# Side chains at the interface of a minibinder for ribosomal protein uL1

The starting design was a three-helix minibinder of 63 residues, modelled against large ribosomal subunit protein uL1 from Pyrobaculum neutrophilum. All structures and binding effects described here were computed, and none was measured.

Target sequence: MSAVINKEALLAKIEEALRRGKPRRFRQSVELILVLREVDLSKPENRINLLVELPHPPKPNKVAAFAHGAFEVQAKNAGVDAVISRDQVEGLSGNKRAIRKLAKQYDFFIAPPDLMPLLGRVVGPIFGPRGKMPEVAPPNVDVKSLVERLRRSVRVKLRNEPVIKVRIGAEGQKPEEVLENALAVLEDVNRKFSLRQYLKDVYIKKTMGPPVKAKALEVLAR

Starting design: ETEEELMERLVEEFLEVYEKFIKKNPGNEEAYQIIYDYYYDFFEAPPEQMEQIFEEFIRAMEQ

Computed backbone of the complex, before any changes:
């Protein structure tokens, strides 16, 4: 699996991206950008939506729960960053600004199955395009384990453009840790699309920094 | 019909089928997983793909 990627070449690009840009007062994220070629996005098998757990998450994600009843207790015990009740969801109906603000505030949402239709109706048109639709928590799932997994994870999506953008690290992390996060993403993407066939370009950048470009030939192993 | 009106109609039709299926298949976790996958595909798809995914969903639910 990892034999597909030239790790030394990718590490060099990560190190360069971390050196670039002006110092900031805040700790910037490191983004991995994959540009694919010759992918027919109209085909269902080419629609990627992956949850990838990072070996070295740069910081814990914020996780909110849409909850009521027994699930509310489970979500609170799991330590979610916010609980949003059924009444609060209903109160959001039609309030696009509040829904957009909520989508920005949290990295992941969880919800029990019985709230998913209400959520689709109320937040679906805004959360959907942003990739924020709640993760369903089935009745027998260990909610704490689900939340802990989400805190370490990134969502990897291929949508209507052949570009994947994903956070793989932050300033202050060892470049080797950022590399291992990138490899976790690349391995899961490679299971869906052969990187040798479809990868065109890779960019690595800090949030406010300039991108470091690598062509597929530079980062793929021979 | 405008693009906004089409999208609103597709959302309501999707959710009606979703709710009907869940009601008819209580406790069937395998069936629930299939419908959750379509839920995510549908709501998170680009607008131009929503109708195609809805049609795929309808065909899958007829089994």

The binder's first helix lay against a helical stretch of the target, with Leu15, Tyr18 and two glutamates gathered around target Pro117 and Arg121. Its second helix presented four aromatic residues, Tyr36, Tyr39, Tyr40 and Phe43, to a surface that included target Met116, Gly120, Met133 and Val136. At the end of that helix, binder Glu44 formed a salt bridge with target Lys157, while Glu56 in the third helix paired with target Arg47.

Each variant was made from the best design at that point, called the parent sequence, and compared with it.

## 1. Phe43 to Asp and Glu56 to Gln

With Phe43 changed to Asp and Glu56 to Gln, the binder was predicted to bind far less readily. Phe43 had covered target Gly120, Gly124 and Met133, and Glu56 had paired with target Arg47. The variant could not be placed reliably on the target.

Glycines leave a helix's backbone exposed, offering a shallow surface that suits a flat ring better than a small charged group. The salt bridge was removed too, however, so neither replacement could be blamed alone.

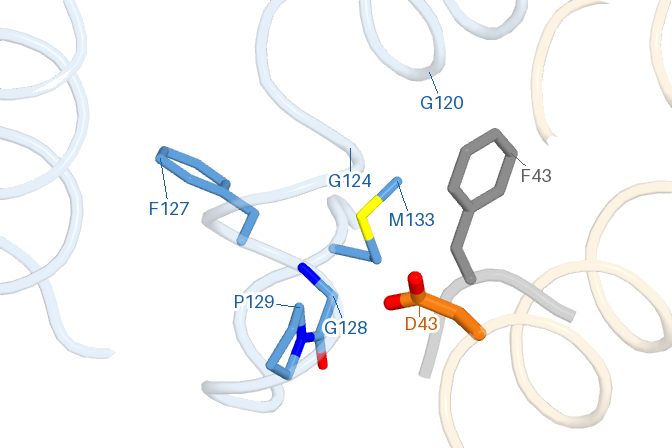
Phe43 to Asp, laid onto the parent's pose near target Gly120, Gly124 and Met133, with the old side chain gray, the new one orange and target residues blue. These views use one predicted model apiece and draw its polar contacts as dashes; the text goes by what most predictions agree on, which may be fewer bonds.

## 2. Leu15 to Trp

Checked in silico, Leu15 to Trp looked like a large downgrade. The leucine had rested against target Arg121 from the first helix, and with tryptophan no dependable binding arrangement emerged. Both side chains are hydrophobic, so size or shape was the likelier problem: the rigid double ring may not have fitted so close to the target helix.

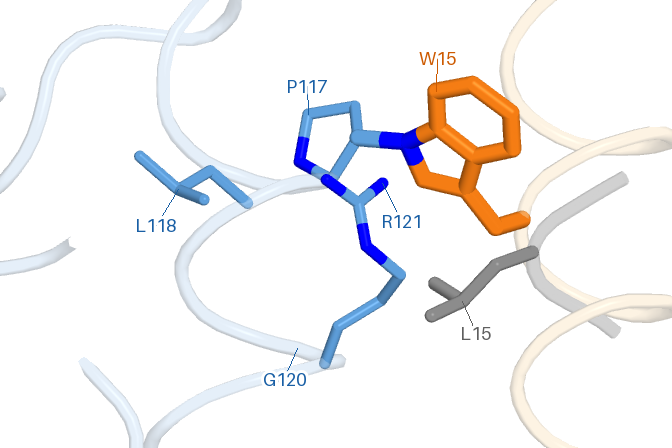
Leu15 to Trp beside target Pro117, Gly120 and Arg121.

## 3. Tyr18 to Asn and Tyr36 to Ser

Tyr18 to Asn with Tyr36 to Ser amounted to a severe downgrade in predicted binding. The two rings had lain against target Pro117 and Val136, respectively, and without them the binder's position became uncertain. Small polar side chains probably could not cover these nonpolar spots, although the share of each replacement was unresolved.

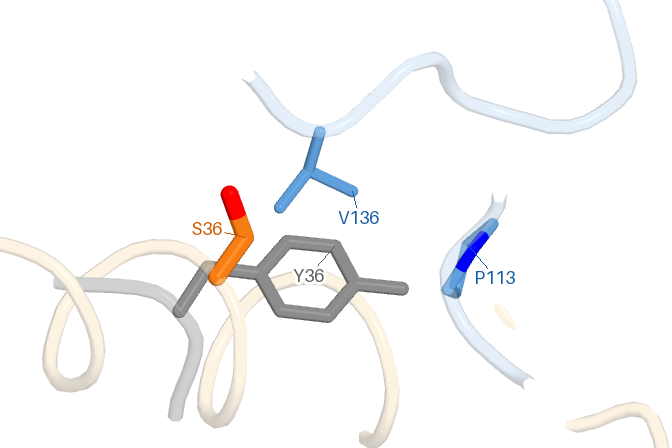
Tyr36 to Ser near target Pro113 and Val136.

## 4. Glu44 to Arg

The binder was modified by changing Glu44 to Arg, and its predicted affinity fell. Besides pairing with target Lys157, the glutamate had hydrogen bonded to target Asn49 and the Met133 backbone, and had nestled against Gly128, Gly131 and Met133. Arginine kept only Asn49 as a partner. Reversing the charge beside a lysine and giving up the other contacts plausibly explained the loss.

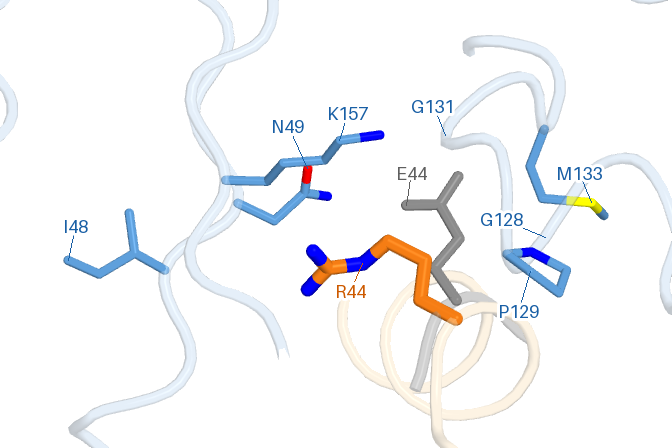
Glu44 to Arg among target Asn49, Gly128, Met133 and Lys157.

## 5. Tyr39 to His and Glu48 to Asp

Against the parent sequence, Tyr39 to His with Glu48 to Asp was computed to be far worse. Tyr39 had hydrogen bonded to the backbone of target Met116 and Gly120 while touching both residues and Met133. Histidine stayed against the methionines but bonded to the target's Pro134 backbone instead. Binder Glu44 lost its bond to target Asn49, while binder Tyr40 gained one to target Glu135.

Position 48, in the binder's third helix, had no lasting contact in either form. Suspicion therefore fell on histidine's shorter reach, though the pair did not isolate it.

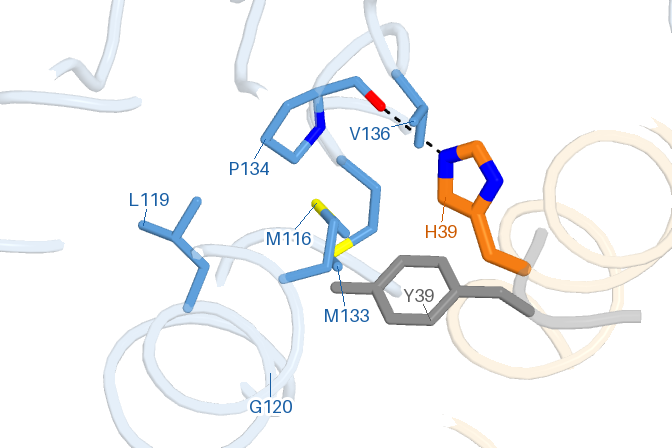
Tyr39 to His with target Met116, Gly120, Met133 and Pro134.

## 6. Val11 to Gln and Pro46 to Leu

After Val11 was changed to Gln and Pro46 to Leu, the binder was expected to bind less readily. Val11 had only grazed target Gly120, and glutamine found no steady partner. In the loop after the second helix, leucine met target Asn160 just as proline had. Elsewhere, binder Leu15 gained contact with target Gly120, and binder Glu44 stopped packing against target Gly131 and Met133.

These contacts did not clearly explain the result. Losing proline's rigidity in the loop was one possibility.

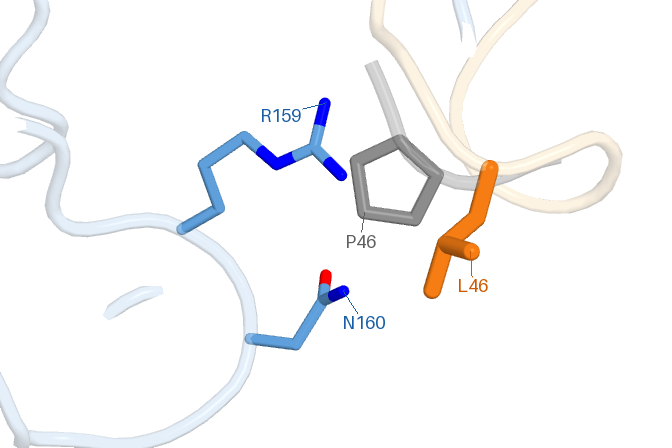
Pro46 to Leu next to target Arg159 and Asn160.

## 7. Glu44 to Pro

When modelled, Glu44 to Pro looked like a major step down, and no credible complex was obtained. Proline could not reproduce the glutamate's salt bridge to target Lys157 or its side-chain hydrogen bonds. It also lacks a backbone NH, so it may have distorted the end of the second helix.

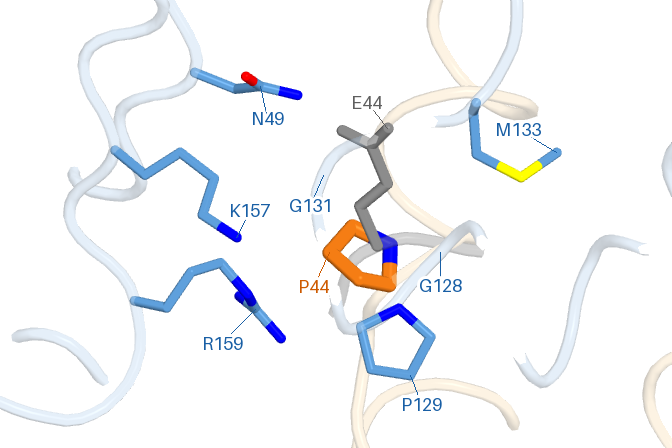
Glu44 to Pro near target Asn49, Met133, Lys157 and Arg159.

## 8. Glu44 to Lys

Glu44 to Lys was a large downgrade to predicted binding. In place of the glutamate's network, lysine merely brushed target Ile48, Asn49, Gly128 and Leu158, and binder Tyr40 lost its packing against target Pro134.

Arginine, proline and lysine had all removed the negative charge, which suggested that this site favored an acid. Arginine's retained hydrogen bond to target Asn49 may have been why it suffered least.

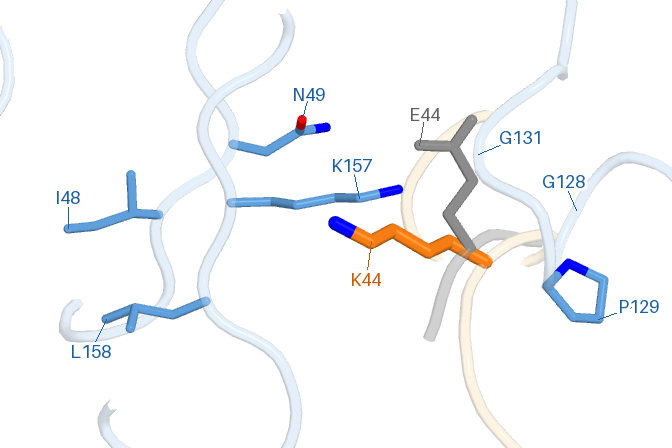
Glu44 to Lys with target Ile48, Asn49, Gly128, Lys157 and Leu158.

## 9. Tyr18 to Glu

The replacement here was Tyr18 to Glu, and modelled affinity dropped sharply. The tyrosine had leaned on target Pro117, whereas the variant had no well-defined placement. Aromatic faces pack well against proline rings, while a carboxylate prefers water, so losing that nonpolar contact was the likely cause. This time the damage arose with binder Tyr36 still present.

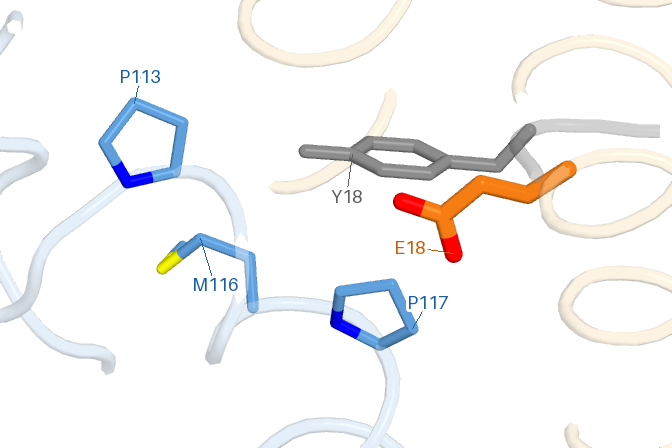
Tyr18 to Glu beside target Pro113, Met116 and Pro117.

## 10. Tyr39 to Lys

Compared with the parent sequence, Tyr39 to Lys came out far worse in the prediction, with a docking too uncertain to interpret. Lysine is long, but it offers neither a ring for target Met116 and Met133 nor a rigidly held hydroxyl for the target backbone. Together with the histidine variant, this suggested that the position needed both.

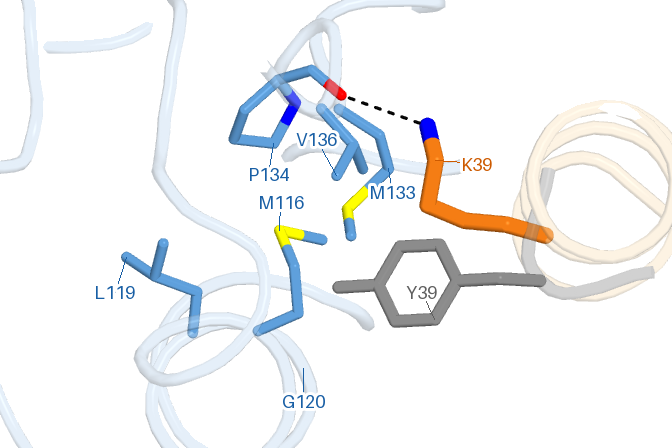
Tyr39 to Lys among target Met116, Leu119, Gly120 and Met133.

## 11. Phe43 to Leu

With Phe43 changed to Leu, the binder was predicted to engage the target much less readily. No trustworthy arrangement replaced the one in which the ring had covered target Gly120, Gly124 and Met133. Hydrophobicity alone was apparently insufficient, perhaps because a shorter, branched side chain could not span the flat glycine patch. The starting design remained the parent sequence.

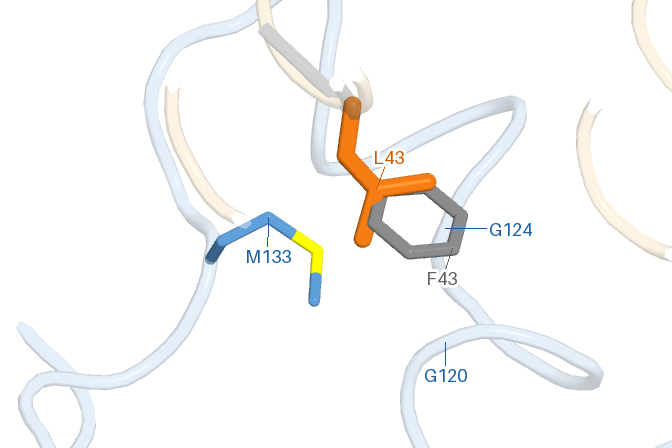
Phe43 to Leu facing target Gly120, Gly124 and Met133.

## 12. Asp41 to Phe

Evaluated computationally, Asp41 to Phe looked like an upgrade. The aspartate, in the second helix, had made no persistent target contact, but phenylalanine settled against target Arg47. An arginine's flat guanidinium group and aliphatic stem both make good partners for a ring, which probably accounted for the gain.

Binder Leu15 and Glu44 showed the same contact shifts as in variant 6, so those shifts alone were a poor guide to the outcome. Phe41 was carried forward in the new parent sequence.

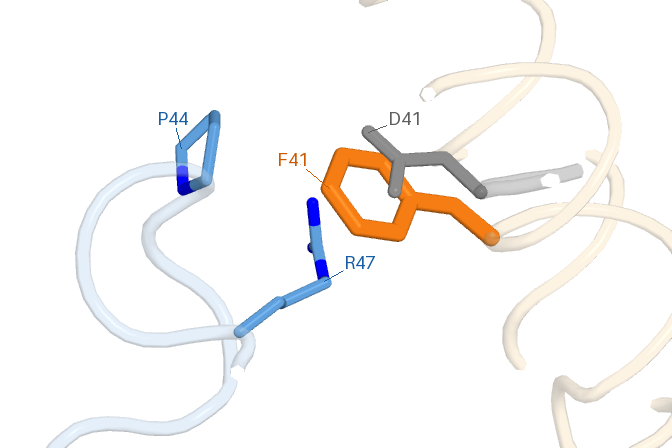
Asp41 to Phe near target Pro44 and Arg47.

## 13. Tyr18 to Phe and Gln49 to Lys

Taken together, Tyr18 to Phe and Gln49 to Lys were an upgrade to predicted binding. Phe18 kept the contact with target Pro117, indicating that the hydroxyl was dispensable there. Binder Gln49 had skimmed target Asn160, and the lysine had no stable partner. Binder Leu15 also gained contact with target Pro117, and binder Tyr36 with target Met116.

Snugger nonpolar packing may have helped, as might a positive charge on this very acidic binder, but the two effects could not be separated. Both replacements joined Phe41 in the parent sequence.

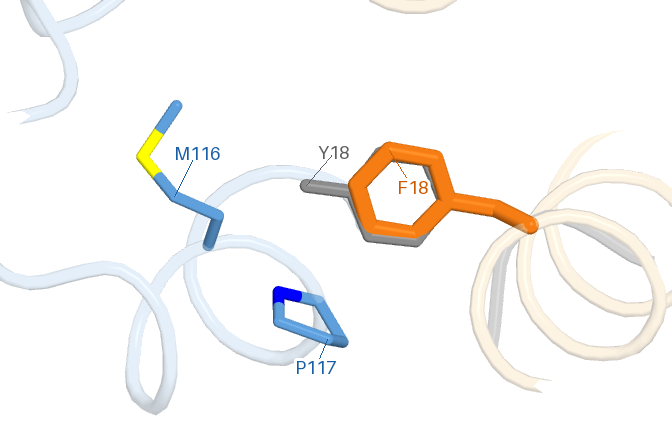
Tyr18 to Phe beside target Met116 and Pro117.

## 14. Tyr40 to Arg

Changing Tyr40 to Arg lowered the binder's computed affinity. The tyrosine had lain against target Met116 and Met133 and hydrogen bonded to the backbone of Pro134 and Val136. Arginine held on to target Met133 and Pro134 and added a salt bridge with Glu135, but it lost Met116 and Val136 and came close to the target's positive Arg155.

Lost ring packing and charge repulsion seemed to outweigh the new salt bridge, even with extra contacts from binder Phe18 and Glu44.

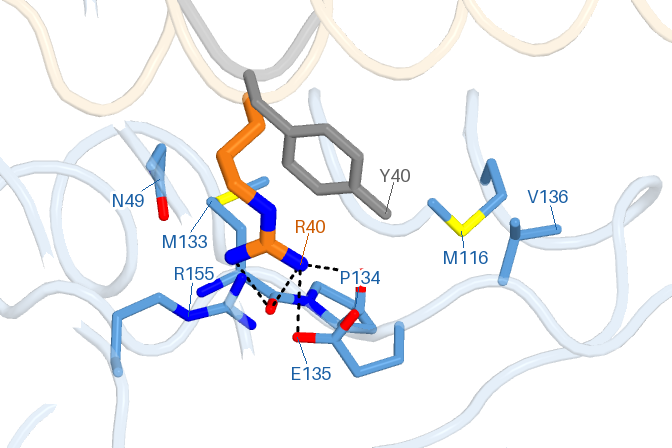
Tyr40 to Arg among target Met116, Met133, Glu135 and Arg155.

## 15. Met7 to Gln

Set against the parent sequence, Met7 to Gln was predicted to be about equivalent. The methionine, early in the first helix, had rested on target Pro125, which glutamine hardly reached. Meanwhile, binder Glu44 gained a salt bridge with target Arg159. Either the proline contact mattered little or the changes offset each other, and the parent sequence kept Met7.

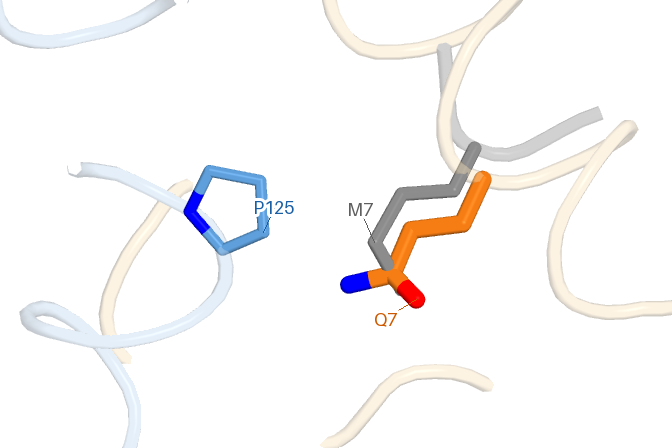
Met7 to Gln next to target Pro125.

## 16. Leu15 to Val and Tyr40 to Arg

With Leu15 changed to Val and Tyr40 to Arg, the binder was expected to bind less readily. Valine preserved leucine's contacts with target Pro117 and Arg121 and added Gly120. Binder Arg40 again paired with target Glu135, lost Met116 and approached Arg155.

Arg40 alone had already caused a comparable setback, so it was the likelier cause. Valine did not rescue it, and neither replacement was kept.

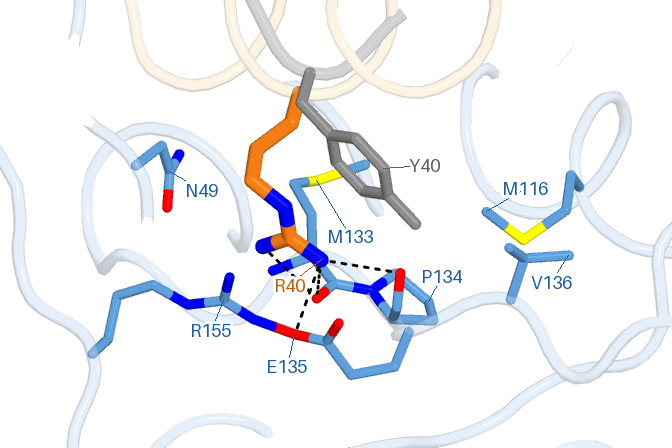
Tyr40 to Arg in the double variant, with target Asn49, Met133, Glu135 and Arg155.

## The final design and what the target favored

The best design was variant 13, which carried Tyr18 to Phe, Asp41 to Phe and Gln49 to Lys. It was predicted to bind far better than the starting design, and its interface was modelled with confidence.

Final sequence: ETEEELMERLVEEFLEVFEKFIKKNPGNEEAYQIIYDYYYFFFEAPPEKMEQIFEEFIRAMEQ

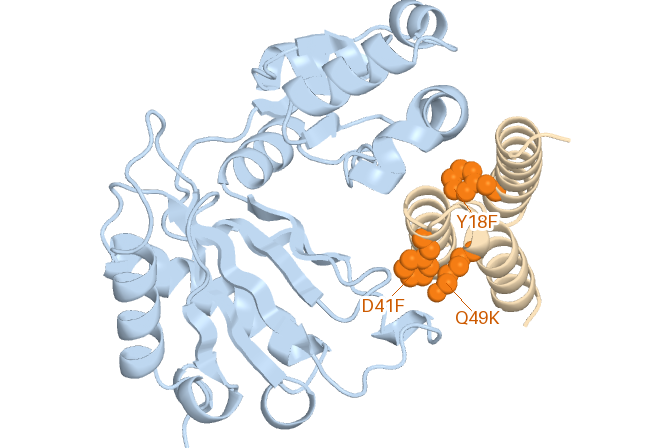
The final complex, with the target pale blue, the binder pale orange and the side chains that differ from the start as orange spheres.

The predictions favored an aromatic second helix on the binder. Tyr39 and Tyr40 combined packing against target Met116 and Met133 with hydrogen bonds to the target backbone, flanked by Tyr36. Binder Phe43 covered the glycine patch, and Phe41 extended the interface to target Arg47. Binder position 44 did best as a glutamate facing target Lys157. In the first helix, a medium-sized hydrophobic residue at 15 and an aromatic ring at 18 suited the surface around target Pro117. Salt bridges from binder Glu4, Glu12 and Glu56 to target Lys96, Arg121 and Arg47 accompanied this core, though none was tested alone.

The predictions argued against tryptophan at binder position 15, charged residues in place of the rings at 18, 39 and 40, even a conservative leucine at 43, and a positive charge or proline at 44. They favored keeping the existing rings and adding packing from a position that had no partner.